# Nanobody design against a Halapricum HTH bat-type domain-containing protein

Target, an HTH bat-type domain-containing protein from Halapricum: MDDASVSIDAVSWTDSGPHVVPVDSVTAAQQATARYAVACGYYDDPRRAHLADIAAEFDRSKSAISQRLSAVERQLVRSFVDASDDPNDRIEC

Starting nanobody, with both chains numbered sequentially: QVQLQESGGGLVQAGGSLRLSCAVSGITFSSSVMYWYRQAPGKQRELVAIIYKKGLTWYADSAKGRFTISRDNTKNTVYLQMDNLKPEDTAVYYCNAGLGDNDYWGQGTQVTVSS

Here is the predicted structure of the unmutated complex.
Amino acid sequence: MDDASVSIDAVSWTDSGPHVVPVDSVTAAQQATARYAVACGYYDDPRRAHLADIAAEFDRSKSAISQRLSAVERQLVRSFVDASDDPNDRIEC
Amino acid sequence: QVQLQESGGGLVQAGGSLRLSCAVSGITFSSSVMYWYRQAPGKQRELVAIIYKKGLTWYADSAKGRFTISRDNTKNTVYLQMDNLKPEDTAVYYCNAGLGDNDYWGQGTQVTVSS
């Protein structure tokens, strides 16, 4: 019955870790794009795929794909910081 | 004139199987990324499965091992084979197509799994 995943219903990009992005904070297109980017190695070091490879899969411009990925990255980074910081202790520019 | 039409829903006993189909017209189907979603009463719509243009697939944890997404580009149709159905799979199932800057939805098909 259980497959050891904790994110049963709130579709989690990450492996049920404590810093998951809520499913309703990204669009389906953004989610699909980020999942493809991970799978093809765009986020590997060294990269196995480049922005153009993702753009070809979705028939979108590189700039449109970059915007989708930036939106996801923004949510992840904000969620990481929000989970780790007291609002009163945050660095201010 | 884009149309997505789901079919294959219905009432089935727990442990049973259904195959959903989504026939697509008005877009270049072979270039689309296809999605299945579901929405149970009183719950948010959730993504169930993705099939990419190149044939890669992804499944939500609730679907892994039981559901299979596939596509037939000659029939402009995406499928969701659902095996070992459970009462918690009861929902309206929607197909969705992403192509270029556009996002297209079907009307949905009801799946009801009785215990």

Nothing was measured at the bench; all structures and effects on binding were predicted by a model.

## CDR2 and the target helices

Round 1 tried Y52F in the binder's CDR2, where the tyrosine touched target A32, Y36, E57 and F58 and hydrogen-bonded to the A32 backbone. The change was predicted to be neutral, so the starting design remained the parent. In a shifted pose, F52 kept only target E57 and F58. New contacts from CDR1 to target F58, D59 and R60 may have offset the losses.

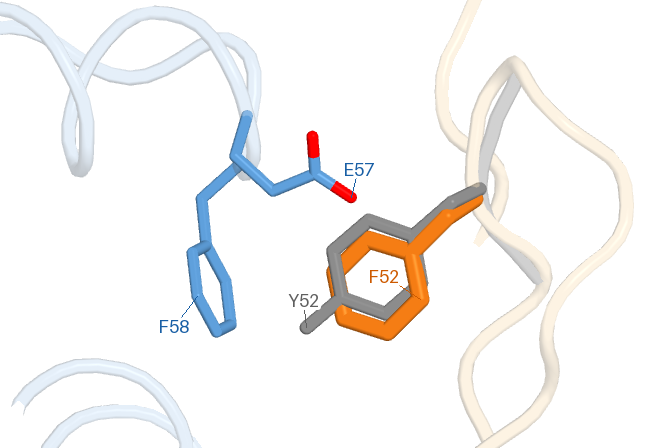
Y52F near target E57 and F58, with the old binder laid onto the new pose (old side chain gray, new orange, target residues blue). In every panel, a dashed line is a polar contact in that particular model; the description keeps to bonds found in a majority of the models.

Round 2 made L56Q, replacing a CDR2 leucine that lay against target Y36. This was computed to be unfavorable. The variant had no reliable placement, perhaps because a polar amide suited the aromatic surface less well than leucine.

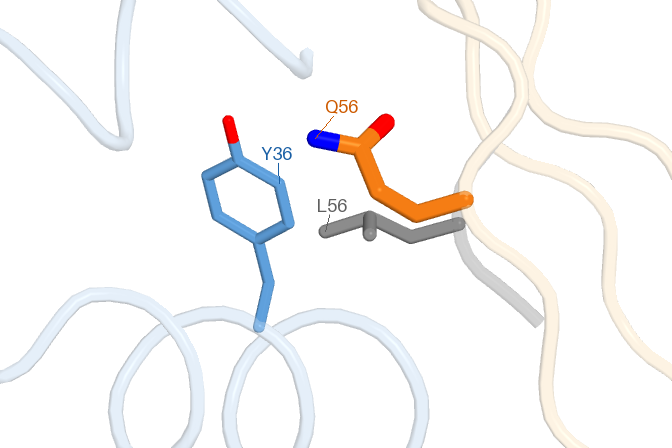
L56Q beside target Y36.

## CDR3 and the charged surface

Round 3 introduced G98E at a CDR3 glycine with no consistent target contact. The variant was predicted to bind more tightly and became the parent. E98 formed salt bridges with target R60 and R68, suggesting that the carboxylate reached positive charges that glycine could not.

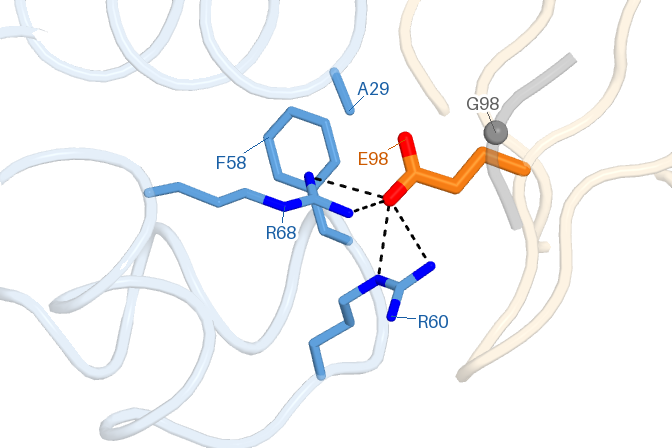
G98E with target A29, F58, R60 and R68.

Round 4 tested L99R, whose original leucine only grazed target D59. The change was predicted to be harmless but was not kept. R99 made a salt bridge with D59, a gain possibly cancelled by the loss of binder K54's backbone hydrogen bond to target E57.

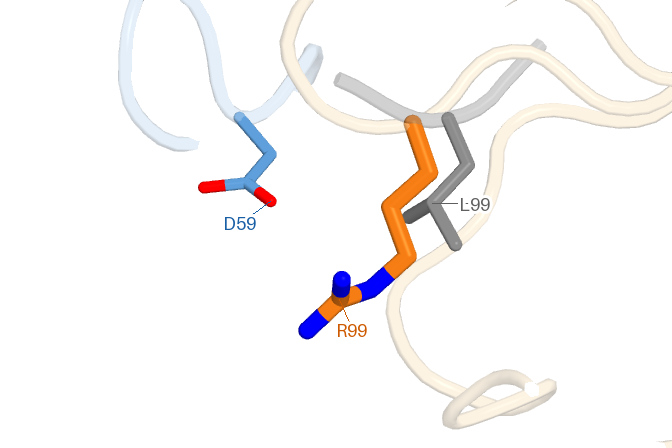
L99R beside target D59.

## Around target E57 and F58

Round 5 made V33I in CDR1, where valine rested on target F58. The predicted effect was neutral, and the parent stood. Isoleucine met the same ring, its extra carbon apparently adding little.

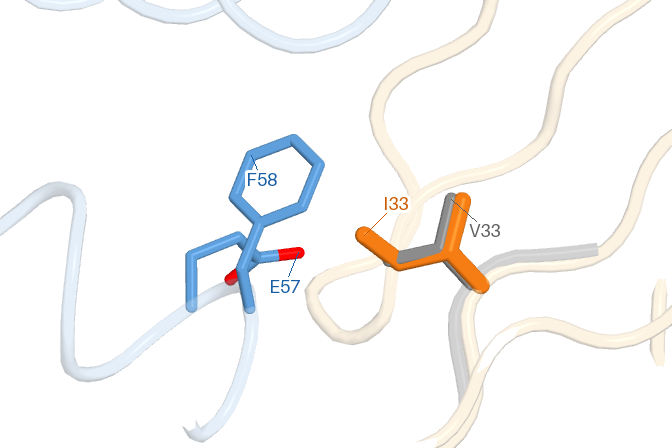
V33I near target E57 and F58.

Round 6 tried Y52S, replacing the ring that spanned target A32, Y36, E57 and F58. It was predicted to destabilize the complex severely. No dependable pose emerged. Since phenylalanine had been tolerated, losing the ring was the likely cause.

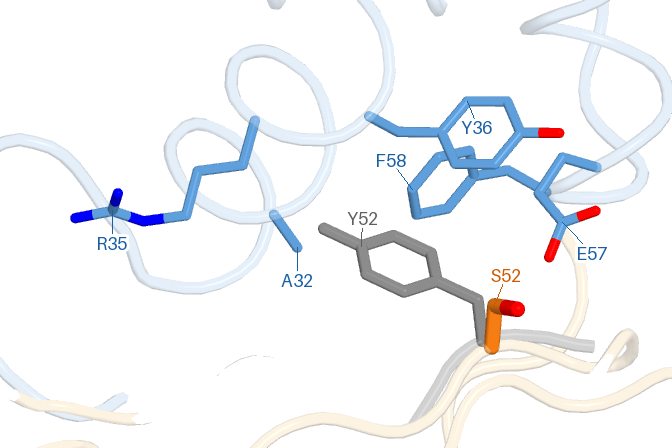
Y52S laid onto the parent's pose, with target A32, Y36, E57 and F58.

Round 7 applied V33E to the valine against target F58. This was computed to be highly unfavorable. The binder found no settled position, probably because a carboxylate is costly to bury against a nonpolar ring.

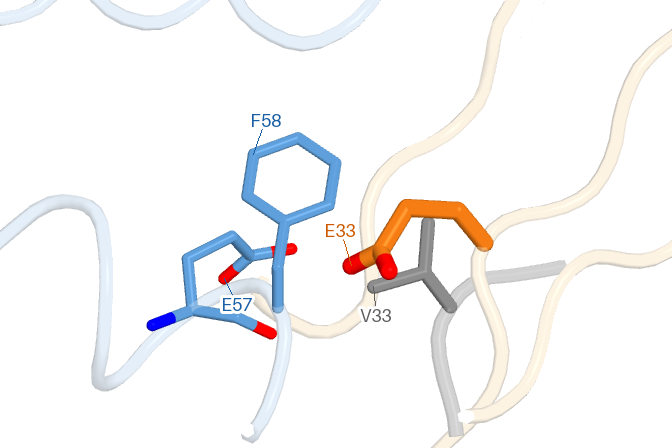
V33E near target E57 and F58.

Round 8 tested K54R in CDR2, where the lysine's backbone hydrogen-bonded to target E57. Predicted binding hardly moved, and the change was set aside. R54 kept that bond, lay against E57 and hydrogen-bonded to target Y36, so the contacts did not explain the lack of benefit.

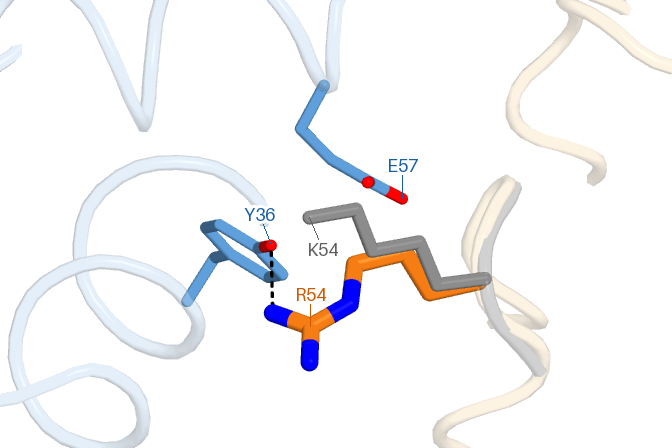
K54R with target Y36 and E57.

## Facing target A32 and R60

Round 9 combined Y35V+E98L+D101E. In CDR1, Y35 had touched target A28 and A32; in CDR3, E98 had salt bridges to target R60 and R68, and D101 to R60. The set was predicted to be neutral and was not adopted. V35 had no steady contact, L98 met target A29, and E101 only brushed R60. The pose shifted, bringing binder L47 onto target Q31 and bonding Y52 to the target Y36 backbone, which may have compensated.

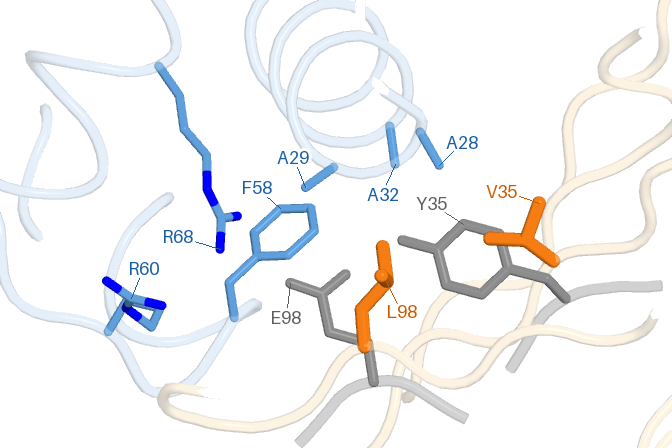
E98L and Y35V with target A28, A29, A32, R60 and R68.

Round 10 made D101N at the aspartate paired with target R60. It was predicted to be harmless, leaving the parent as it was. N101 scarcely reached R60, implying that this salt bridge had contributed little.

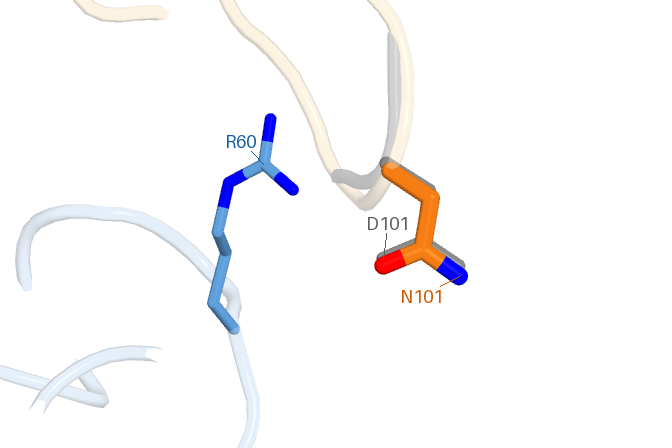
D101N beside target R60.

Round 11 tried I50L+Y52K+L56Y in CDR2. I50 had touched target A32, L56 target Y36, and Y52 both of these plus E57 and F58. The variant was predicted to bind far more weakly. It could not be placed reliably. Losing the ring at binder position 52 was a plausible cause, as with serine, but no change was isolated.

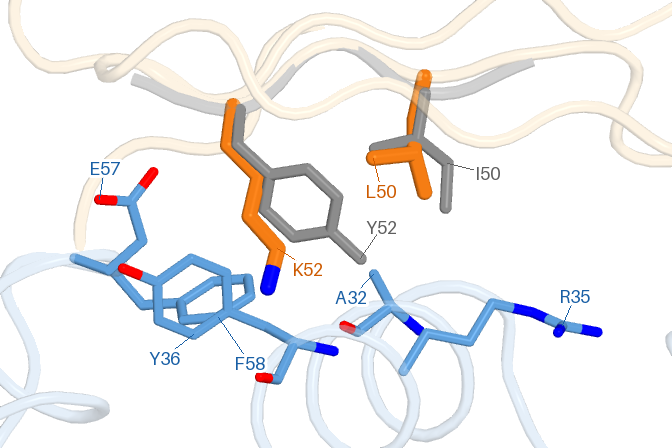
Y52K and I50L laid onto the parent's pose, with target A32, Y36, E57 and F58.

Round 12 introduced I50R at the isoleucine over target A32. This was predicted to be strongly deleterious. No clear binding mode remained; a long, positive side chain presumably fitted poorly at a nonpolar contact near target R35.

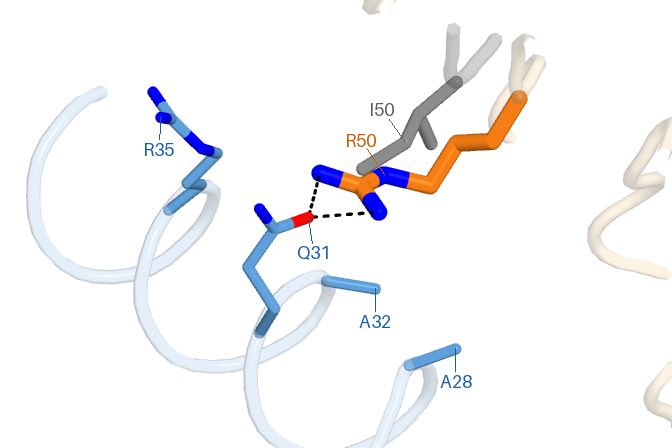
I50R with target A28, Q31, A32 and R35.

## Target R35 and the D59–R60 loop

Round 13 combined V33I+W58S+D101Y. V33 had touched target F58, W58 in CDR2 had lain against target R35, and D101 had paired with target R60. The set was predicted to stabilize the complex greatly and became the parent. I33 stayed on F58, S58 touched and hydrogen-bonded to R35, and Y101 rested against R60. The pose shifted: framework L47 reached target R35, framework Y37 left target A28, and Y52 and K53 gained hydrogen bonds to the target backbone. The small serine may have allowed this reseating, though this round alone could not assign credit.

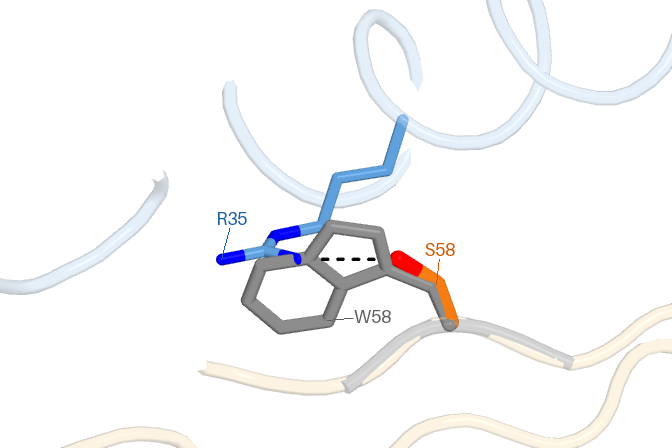
W58S beside target R35, with the old binder laid onto the new pose.

Round 14 made G100D at a CDR3 glycine whose backbone hydrogen-bonded to target R60. The change was predicted to be very harmful. D100 sat close to target D59, suggesting repulsion between like charges. The pose moved, and binder L47 and L56 lost target R35 and C40, respectively. E98 regained salt bridges to target R60 and R68 that the new parent lacked, without rescuing the design.

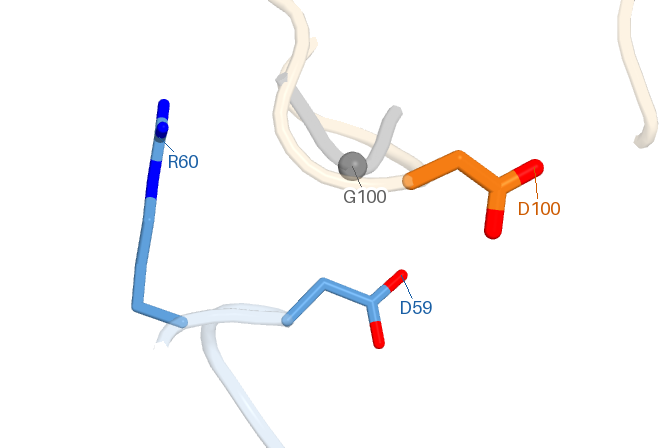
G100D with target D59 and R60.

## The helical face around target Y36

Round 15 applied Y52F to the current parent, whose tyrosine touched target Y36, E57 and F58 and hydrogen-bonded to the A32 and Y36 backbones. It was predicted to be beneficial and was carried forward. F52 lost the hydrogen bonds but kept the packing, including the Y36 contact lost in round 1. The contacts alone did not explain the gain; in this pose, burying the hydroxyl may have cost more than its bonds repaid.

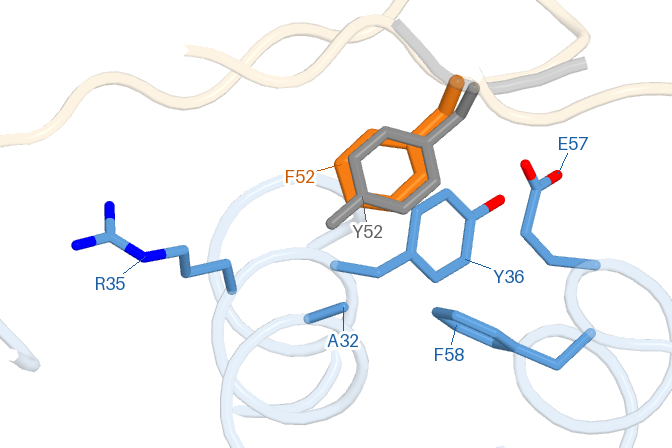
Y52F with target A32, Y36, E57 and F58.

Round 16 tested I33L+F52W+E98D. I33 had touched target E57 and F58, F52 those and Y36, while E98 only skimmed target F58 and R60. Together the changes were computed to be very unfavorable. No trustworthy pose resulted. The larger ring or altered branching may have crowded the site, but the effects could not be separated.

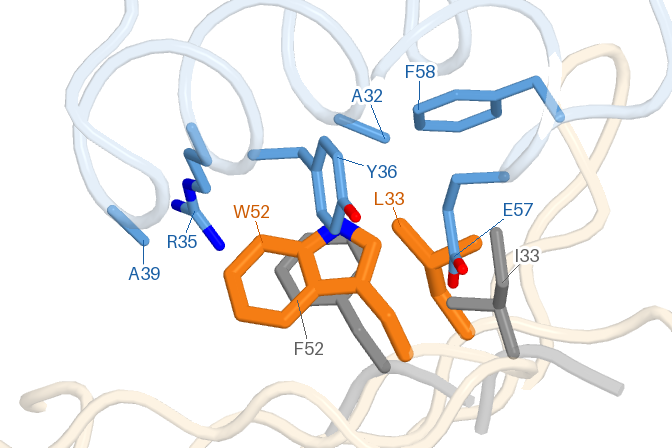
F52W and I33L with target Y36, A39, E57 and F58.

Round 17 made S58W at the serine that touched and hydrogen-bonded to target R35. The variant was predicted to bind much more weakly. W58 touched R35 without the hydrogen bond, and the pose shifted, separating binder L47 from R35 and L56 from target A39, and breaking K53's salt bridge to target D59. This single reversion suggested that serine was an important part of the round 13 gain.

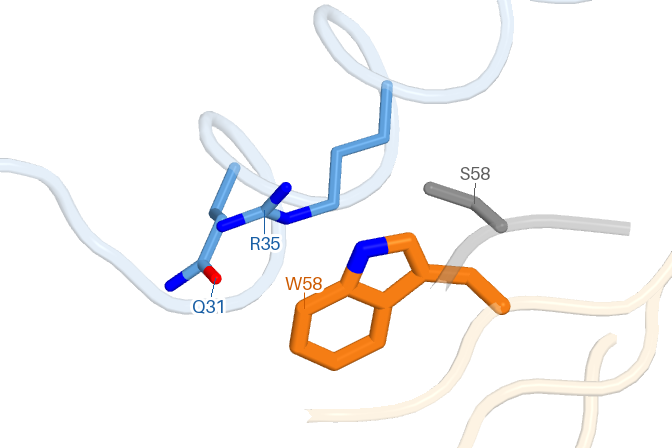
S58W with target Q31 and R35.

Round 18 tried I50V+L56E+G100Y. I50 had touched target A32 and R35, L56 had covered target Y36, A39 and C40, and the G100 backbone had bonded to target R60. The combination was predicted to be strongly deleterious. The binder's placement became uncertain. Charge at binder position 56 was one suspect, given L56Q, but any of the changes could have contributed.

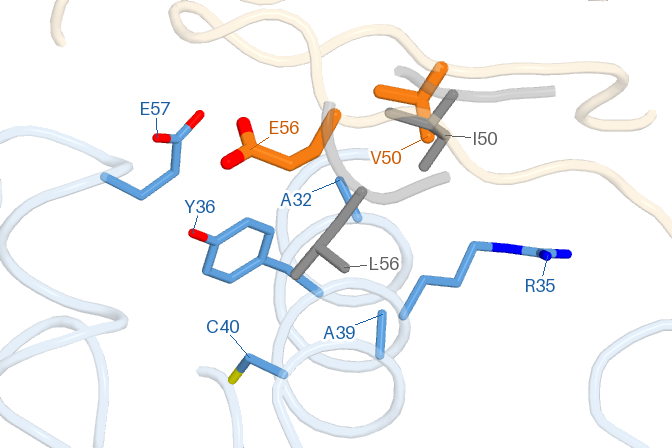
L56E and I50V with target A32, R35, Y36, A39 and C40.

## The whole interface

The best design came from round 15 and carried V33I+Y52F+W58S+G98E+D101Y. It was predicted to bind far more tightly than the start, with a confidently modelled interface.

Final nanobody: QVQLQESGGGLVQAGGSLRLSCAVSGITFSSSIMYWYRQAPGKQRELVAIIFKKGLTSYADSAKGRFTISRDNTKNTVYLQMDNLKPEDTAVYYCNAELGYNDYWGQGTQVTVSS

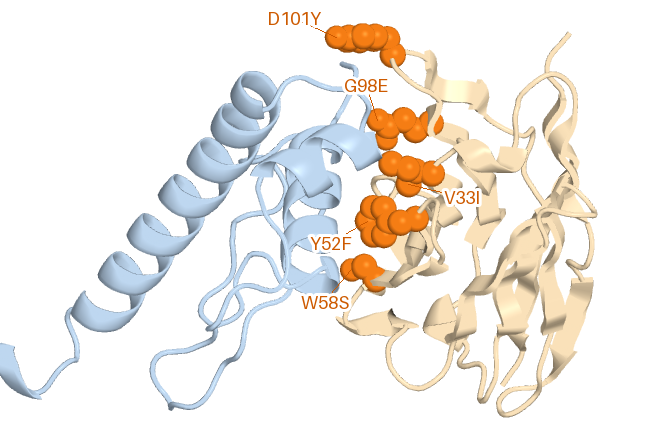
The final complex, with the target pale blue, the binder pale orange and side chains that differ from the start as orange spheres.

The predictions favored a nonpolar core on the target helices: binder F52 against target Y36, E57 and F58, isoleucine or valine at 33 on target F58, I50 over target A32, and L56 across target Y36, A39 and C40. Around it, they favored a small, hydrogen-bonding serine at binder position 58, with framework L47 also meeting target R35, and glycine at 100 beside target R60. Binder K53 supplied hydrogen bonds and a salt bridge to target D59, though it was never varied.

E98 was predicted to help when introduced, but its salt bridges did not persist, and those from binder positions 99 and 101 made little computed difference. The predictions argued against polar or charged side chains in the core, tryptophan at 58 in the final pose, and a negative charge at 100 next to target D59.